# A nanobody against ribosomal protein uL5

The surface this nanobody covers on large ribosomal subunit protein uL5 of Aquifex aeolicus is a set of strands bordered by loops. It mixes glycines, whose backbone lies open to contact, with hydrophobic and charged side chains.

Target sequence: MSATETKYVPRLYKKYKEEVVPILQKKFNYKSPMQIPRLQKIVVNMGVGEAVQDIRQLERAVEDLRAITGQQPVITRARKSEAGFKLRKGMPIGCKVTLRKERMWDFLDKLISVALPRVKDFKGLSPRSFDGRGNYAFGIAEQIVFPEIDYDKVDRIRGMDIIINTTAETDEEAFWLLSLLGLPIRSM

Starting nanobody: QLQLVESGGGLVQAGGSMRLSCAASRNLYAHIVGWHRQAPGKQRELVAKIVGDVTDYADSVKGRFTISRDNTKNTVYLQMNSLKVEDTAVYYCAAFLIVPQRTYWGQGTQVTVSS

Residues are numbered sequentially along each chain, not by an antibody scheme. The structures and the direction of every binding change come from computation, with no measurement to confirm them. Each mutant is made from, and compared with, the best design so far, called the working design.

## The three CDR loops

Problem: What does the replacement V33M do in the binder's CDR1?

Solution: Predicted affinity is about unchanged. Valine and the longer methionine both only graze target F85. The binder's N-terminal region gains hydrogen bonds while some packing is lost elsewhere, and the starting sequence remains the working design.

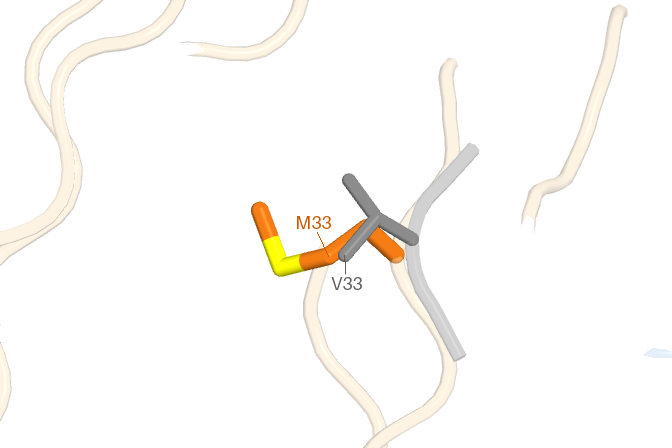
V33M, with the old side chain gray and the new one orange; target residues, blue in other close-ups, are too distant to appear. Each close-up shows one of several predicted models, with close polar atoms joined by dashes; the description keeps to bonds found in a majority of the models.

Problem: How does V54R in CDR2 fare?

Solution: The calculation has no real preference, so valine stays. Arginine trades packing against target E50 for packing and a hydrogen bond with target Q53. It forms no salt bridge with the glutamate, despite their opposite charges.

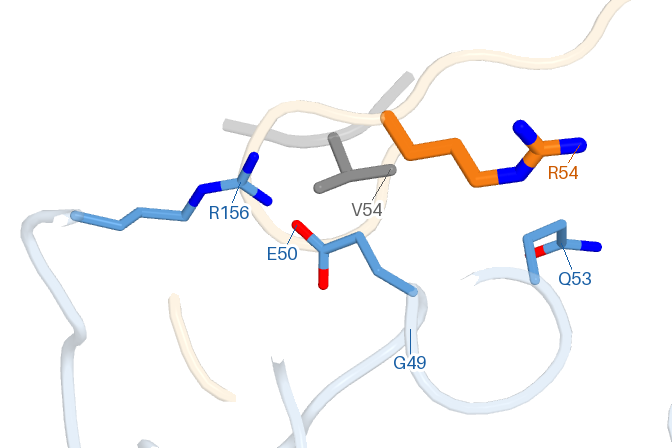
V54R beside target G49, E50, Q53 and R156.

Problem: What follows from F96W and Q101F together in CDR3?

Solution: The pair is strongly disfavored by the calculation, which cannot place the mutant reliably. In the working design, binder F96 rests against target E82, F85 and L87, and binder Q101 hydrogen-bonds to the backbone of target R77 and R79. Tryptophan may crowd its site, and a phenylalanine side chain cannot make those bonds, but neither explanation is tested alone.

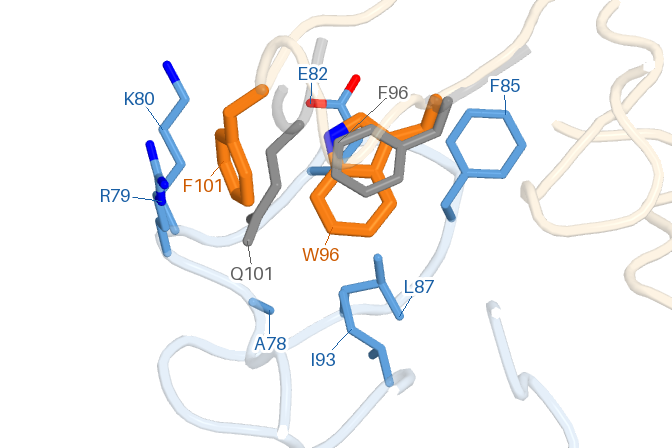
F96W and Q101F with target R79, E82, F85 and L87 among the residues shown.

## CDR2 and the target's G47–E50 segment

Problem: What happens with Y29F in CDR1 and V51L in CDR2?

Solution: Predicted affinity rises slightly, and both replacements enter the working design. Valine meets only target G49, whereas leucine lies along target G47, V48 and G49. Binder F29 keeps target A141 but loses the tyrosine's packing with target R158 and G159, and binder A30 loses a backbone hydrogen bond to target G47. This mutant cannot apportion the gain.

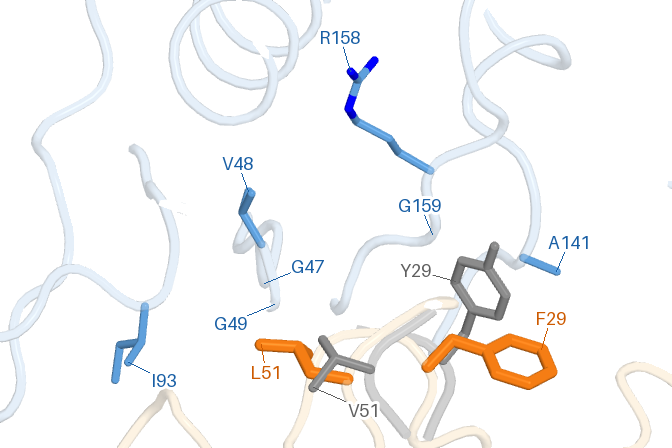
V51L and Y29F with target G47–G49, I93, A141, R158 and G159.

Problem: How does L51V behave alongside P100T in CDR3?

Solution: The predicted effect is negative. Binder position 51 shrinks back to touching target G49 alone, while threonine preserves proline's backbone hydrogen bond to target R79. Reduced packing or a loop loosened by the loss of proline could be responsible.

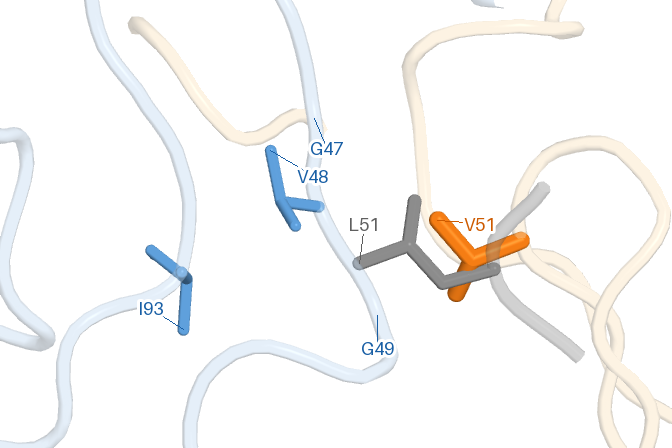
L51V near target G47, V48, G49 and I93.

Problem: What if L51V comes with the adjacent G52N?

Solution: This mutant is slightly inferior by the score. Asparagine hydrogen-bonds to the backbone of target G47, where glycine has no lasting contact. However, valine again covers less surface, and binder H31 loses its hydrogen bond to target D161.

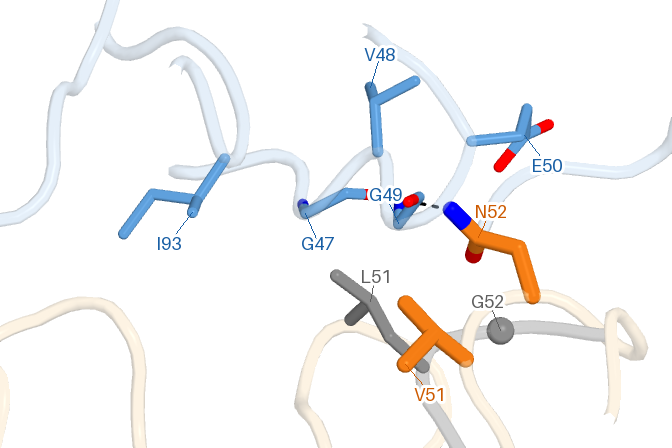
L51V and G52N beside target G47–E50 and I93.

Problem: What does L51V do by itself?

Solution: Predicted affinity falls, so leucine stays. Valine reaches target G47 and G49 but misses target V48, and binder V54 loses its packing against target G49 and E50. The cost now belongs to a single replacement, suggesting that valine fits this segment less well than leucine.

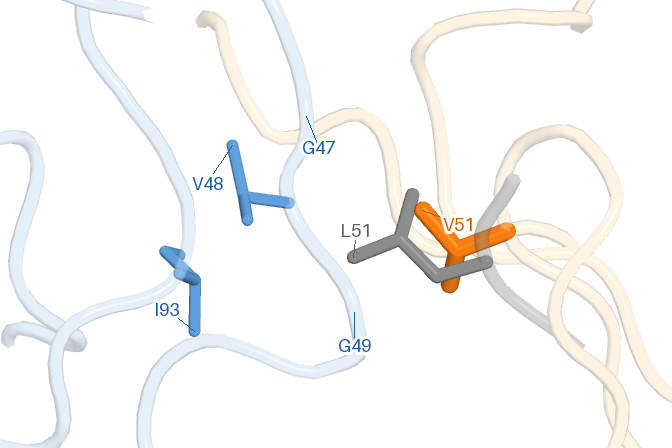
L51V with target G47, V48, G49 and I93.

Problem: What comes of L51F with D53S, both in CDR2?

Solution: The pair is slightly favored by the calculation and is carried forward. Phenylalanine retains leucine's contacts and extends to the hydrophobic target I93. Binder D53 only brushes target R156, whereas serine hydrogen-bonds to target E50 through both backbone and side chain. Removing a negative charge near that glutamate may help, although either replacement could supply the gain.

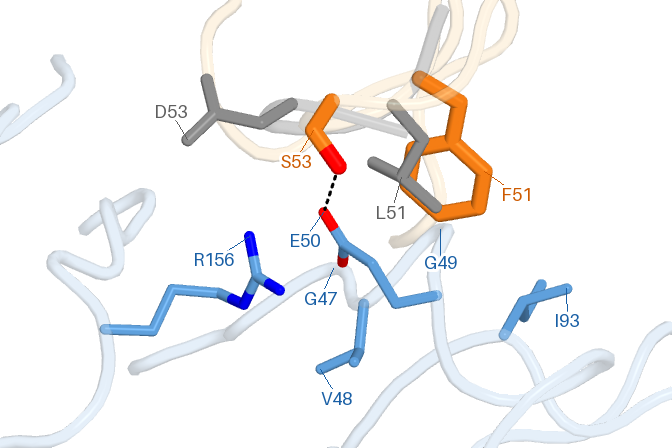
L51F and D53S with target G47–E50, I93 and R156.

Problem: How do F51V and the CDR3 replacement I98T fare together?

Solution: Predicted affinity falls sharply. Of the ring's partners, valine keeps only target G49. Threonine hydrogen-bonds to target N45 and still touches target I93, but gives up isoleucine's packing against target N45 and T76. Thinning neighboring hydrophobic contacts at once plausibly costs more than the new bond returns.

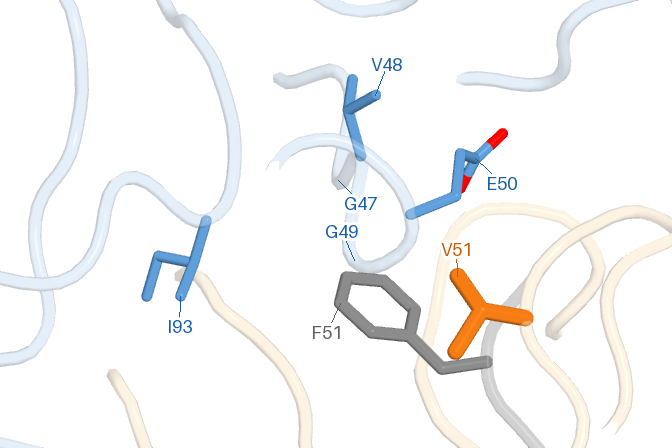
F51V beside target G47–E50 and I93.

Problem: And F51V with T103I in CDR3?

Solution: This combination is disfavored by the calculation. Valine again touches only target G49, and binder S53 loses its hydrogen bonds to target E50. Isoleucine exchanges threonine's hydrogen bond to target E82 for packing against target F85, a trade whose separate effect is unknown.

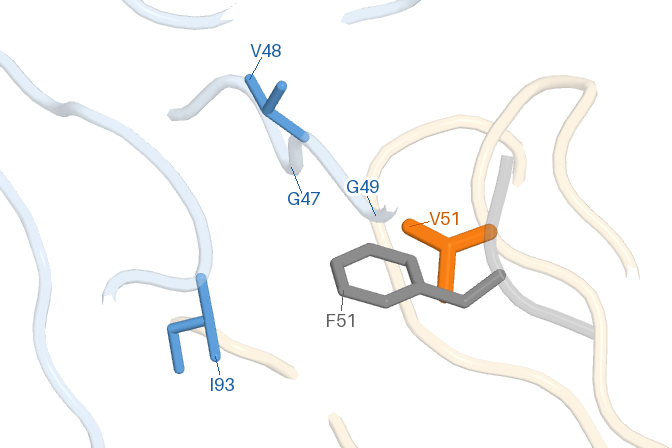
F51V near target G47, V48, G49 and I93.

## The target's glycines and D161

Problem: What do A30Y and V33F do in CDR1?

Solution: The predicted effect is about neutral, and neither is kept. Alanine rests against target M160; tyrosine adds packing with target G159 and hydrogen bonds to the backbone of target A141 and G159. Binder R26 loses its salt bridge to target D161, perhaps offsetting these additions. Binder position 33 still only grazes target F85.

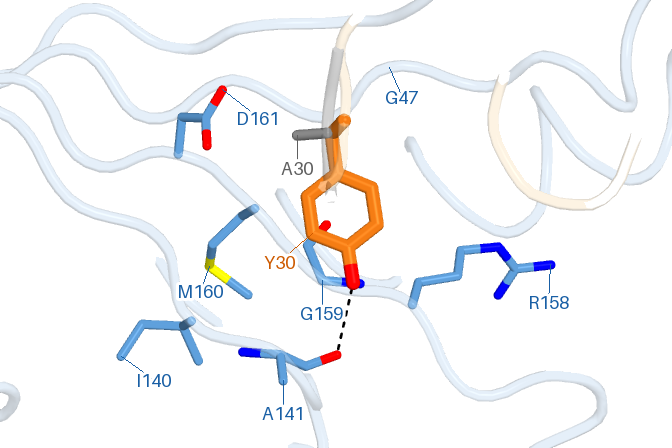
A30Y among target G47, I140, A141 and R158–D161.

Problem: What is the effect of F51S alone in CDR2?

Solution: The mutant is roughly level by the score, and phenylalanine stays. Serine gives up the ring's packing but hydrogen-bonds to the backbone of target G49. Size alone therefore cannot explain this position: exposed backbone seems to accept either broad packing or a small polar partner, and valine offers neither.

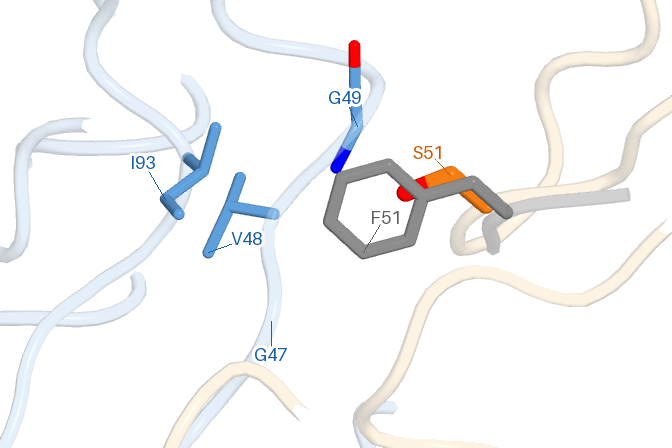
F51S with target G47, V48, G49 and I93.

Problem: How does A30H in CDR1 combine with Q101D in CDR3?

Solution: Predicted affinity falls. Histidine adds hydrogen bonds to the backbone of target G159 and M160. Aspartate forms a salt bridge with target R79, but loses glutamine's packing and its bonds to the backbone of target R77 and R79. Unlike an amide, a carboxylate cannot donate hydrogen bonds, which may matter here, though histidine could also contribute.

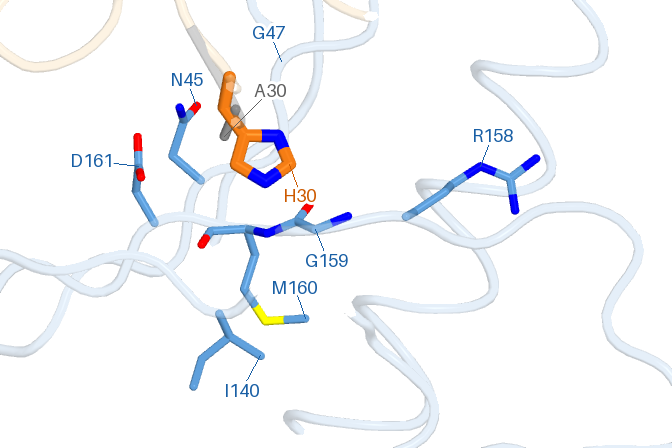
A30H among target N45, G47, I140 and R158–D161.

Problem: What happens when F29Y returns tyrosine to CDR1?

Solution: The predicted effect is slightly positive, and tyrosine rejoins the working design. Both rings lie against target R158 and G159, but tyrosine also hydrogen-bonds to the backbone of target I157. Its hydroxyl probably accounts for the gain, adding a polar contact without sacrificing packing.

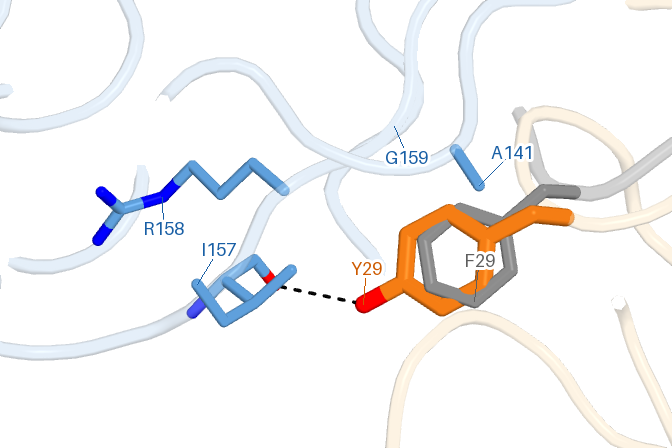
F29Y beside target A141, I157, R158 and G159.

Problem: What do R26F and A30W bring to CDR1?

Solution: The mutant is inferior by the score. Phenylalanine abandons arginine's salt bridge to target D161 and scarcely reaches target S129. Tryptophan spreads beyond alanine's partners, target M160 and D161, onto target G139, I140 and G159. The wider contact may fail to repay the lost charge pair, or the bulk may itself strain the fit.

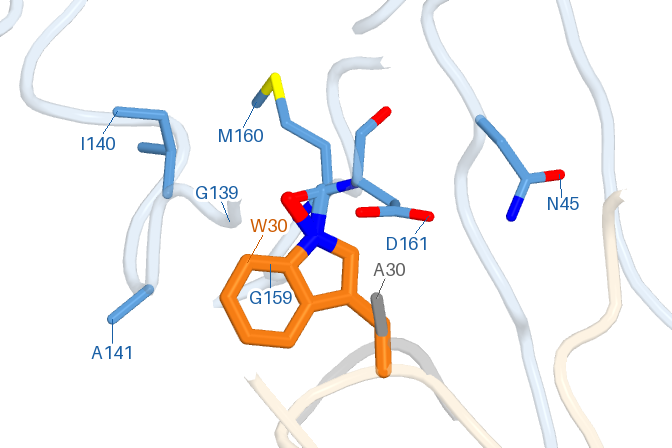
A30W among target N45, G139–A141 and G159–D161.

## The base of CDR3 and the CDR1 loop

Problem: What does A95M do near the start of CDR3?

Solution: Predicted affinity rises, and methionine joins the working design. The contacts do not readily explain this: both residues only skim target F85, and the addition elsewhere is a hydrogen bond from binder Q1 to the backbone of target D131. Methionine might support the binder's own loops, but that is conjecture.

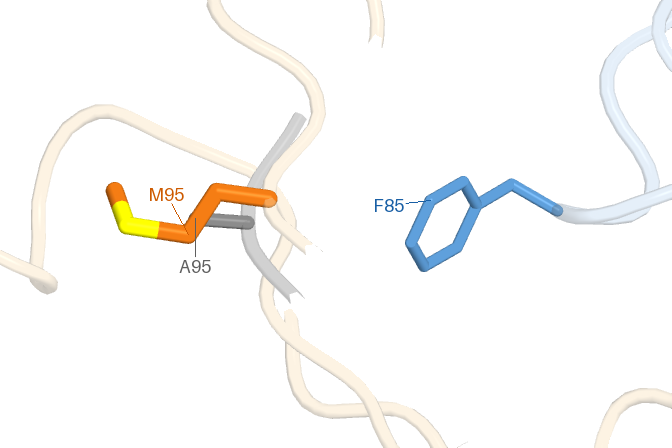
A95M with target F85.

Problem: How do R26V and A30N fare in CDR1?

Solution: They are disfavored by the calculation. Asparagine keeps alanine's packing and adds hydrogen bonds to the backbone of target G47, G159 and M160. Valine makes no lasting contact, so the salt bridge to target D161 disappears. That loss is a plausible cause, as is the cost of burying a polar amide.

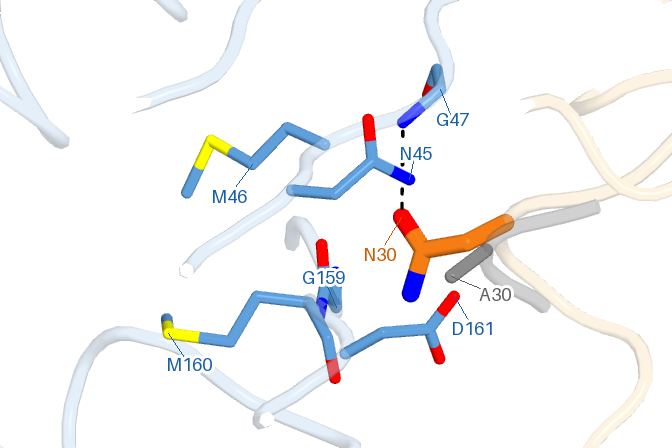
A30N among target N45–G47 and G159–D161.

## The whole interface

The best design overall is the working design that includes A95M. It differs from the start by V51F, D53S and A95M, is far superior to it by the score, and has a confidently predicted interface.

Final sequence: QLQLVESGGGLVQAGGSMRLSCAASRNLYAHIVGWHRQAPGKQRELVAKIFGSVTDYADSVKGRFTISRDNTKNTVYLQMNSLKVEDTAVYYCAMFLIVPQRTYWGQGTQVTVSS

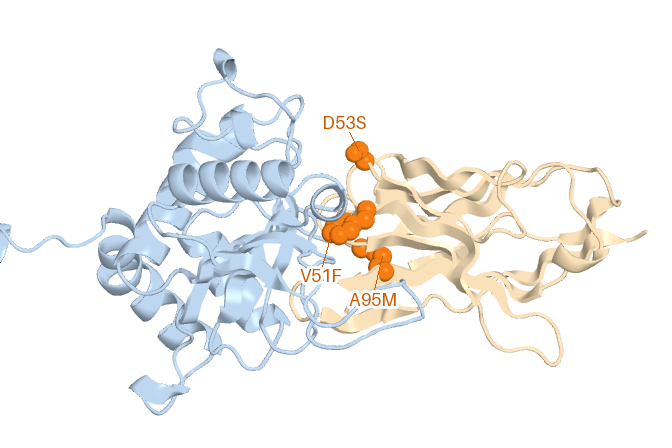
The final complex, with the target pale blue, the binder pale orange and the side chains that differ from the start as orange spheres.

In CDR2, the predictions favor leucine over valine at binder position 51, and slightly prefer phenylalanine paired with binder S53, which bonds to target E50. Serine at 51 does about as well as phenylalanine, so the clearest advice is to avoid valine there.

In CDR1, they favor tyrosine at 29, with a ring for packing and a hydroxyl for target backbone. They also support keeping the positive binder R26 opposite target D161, together with the small binder A30. No mutant with a larger residue at 30 comes out ahead despite added contacts, although each carries a second replacement.

In CDR3, the predictions favor methionine at 95 and retaining binder F96 against target F85 and L87, hydrophobic binder I98 on the strands, and the hydrogen-bond donor Q101 of the binder beside target R77 and R79. The evidence for retaining these comes only from paired replacements. Within that limit, they argue against giving up established packing or backbone hydrogen bonds merely to add bulk, charge or a new polar contact.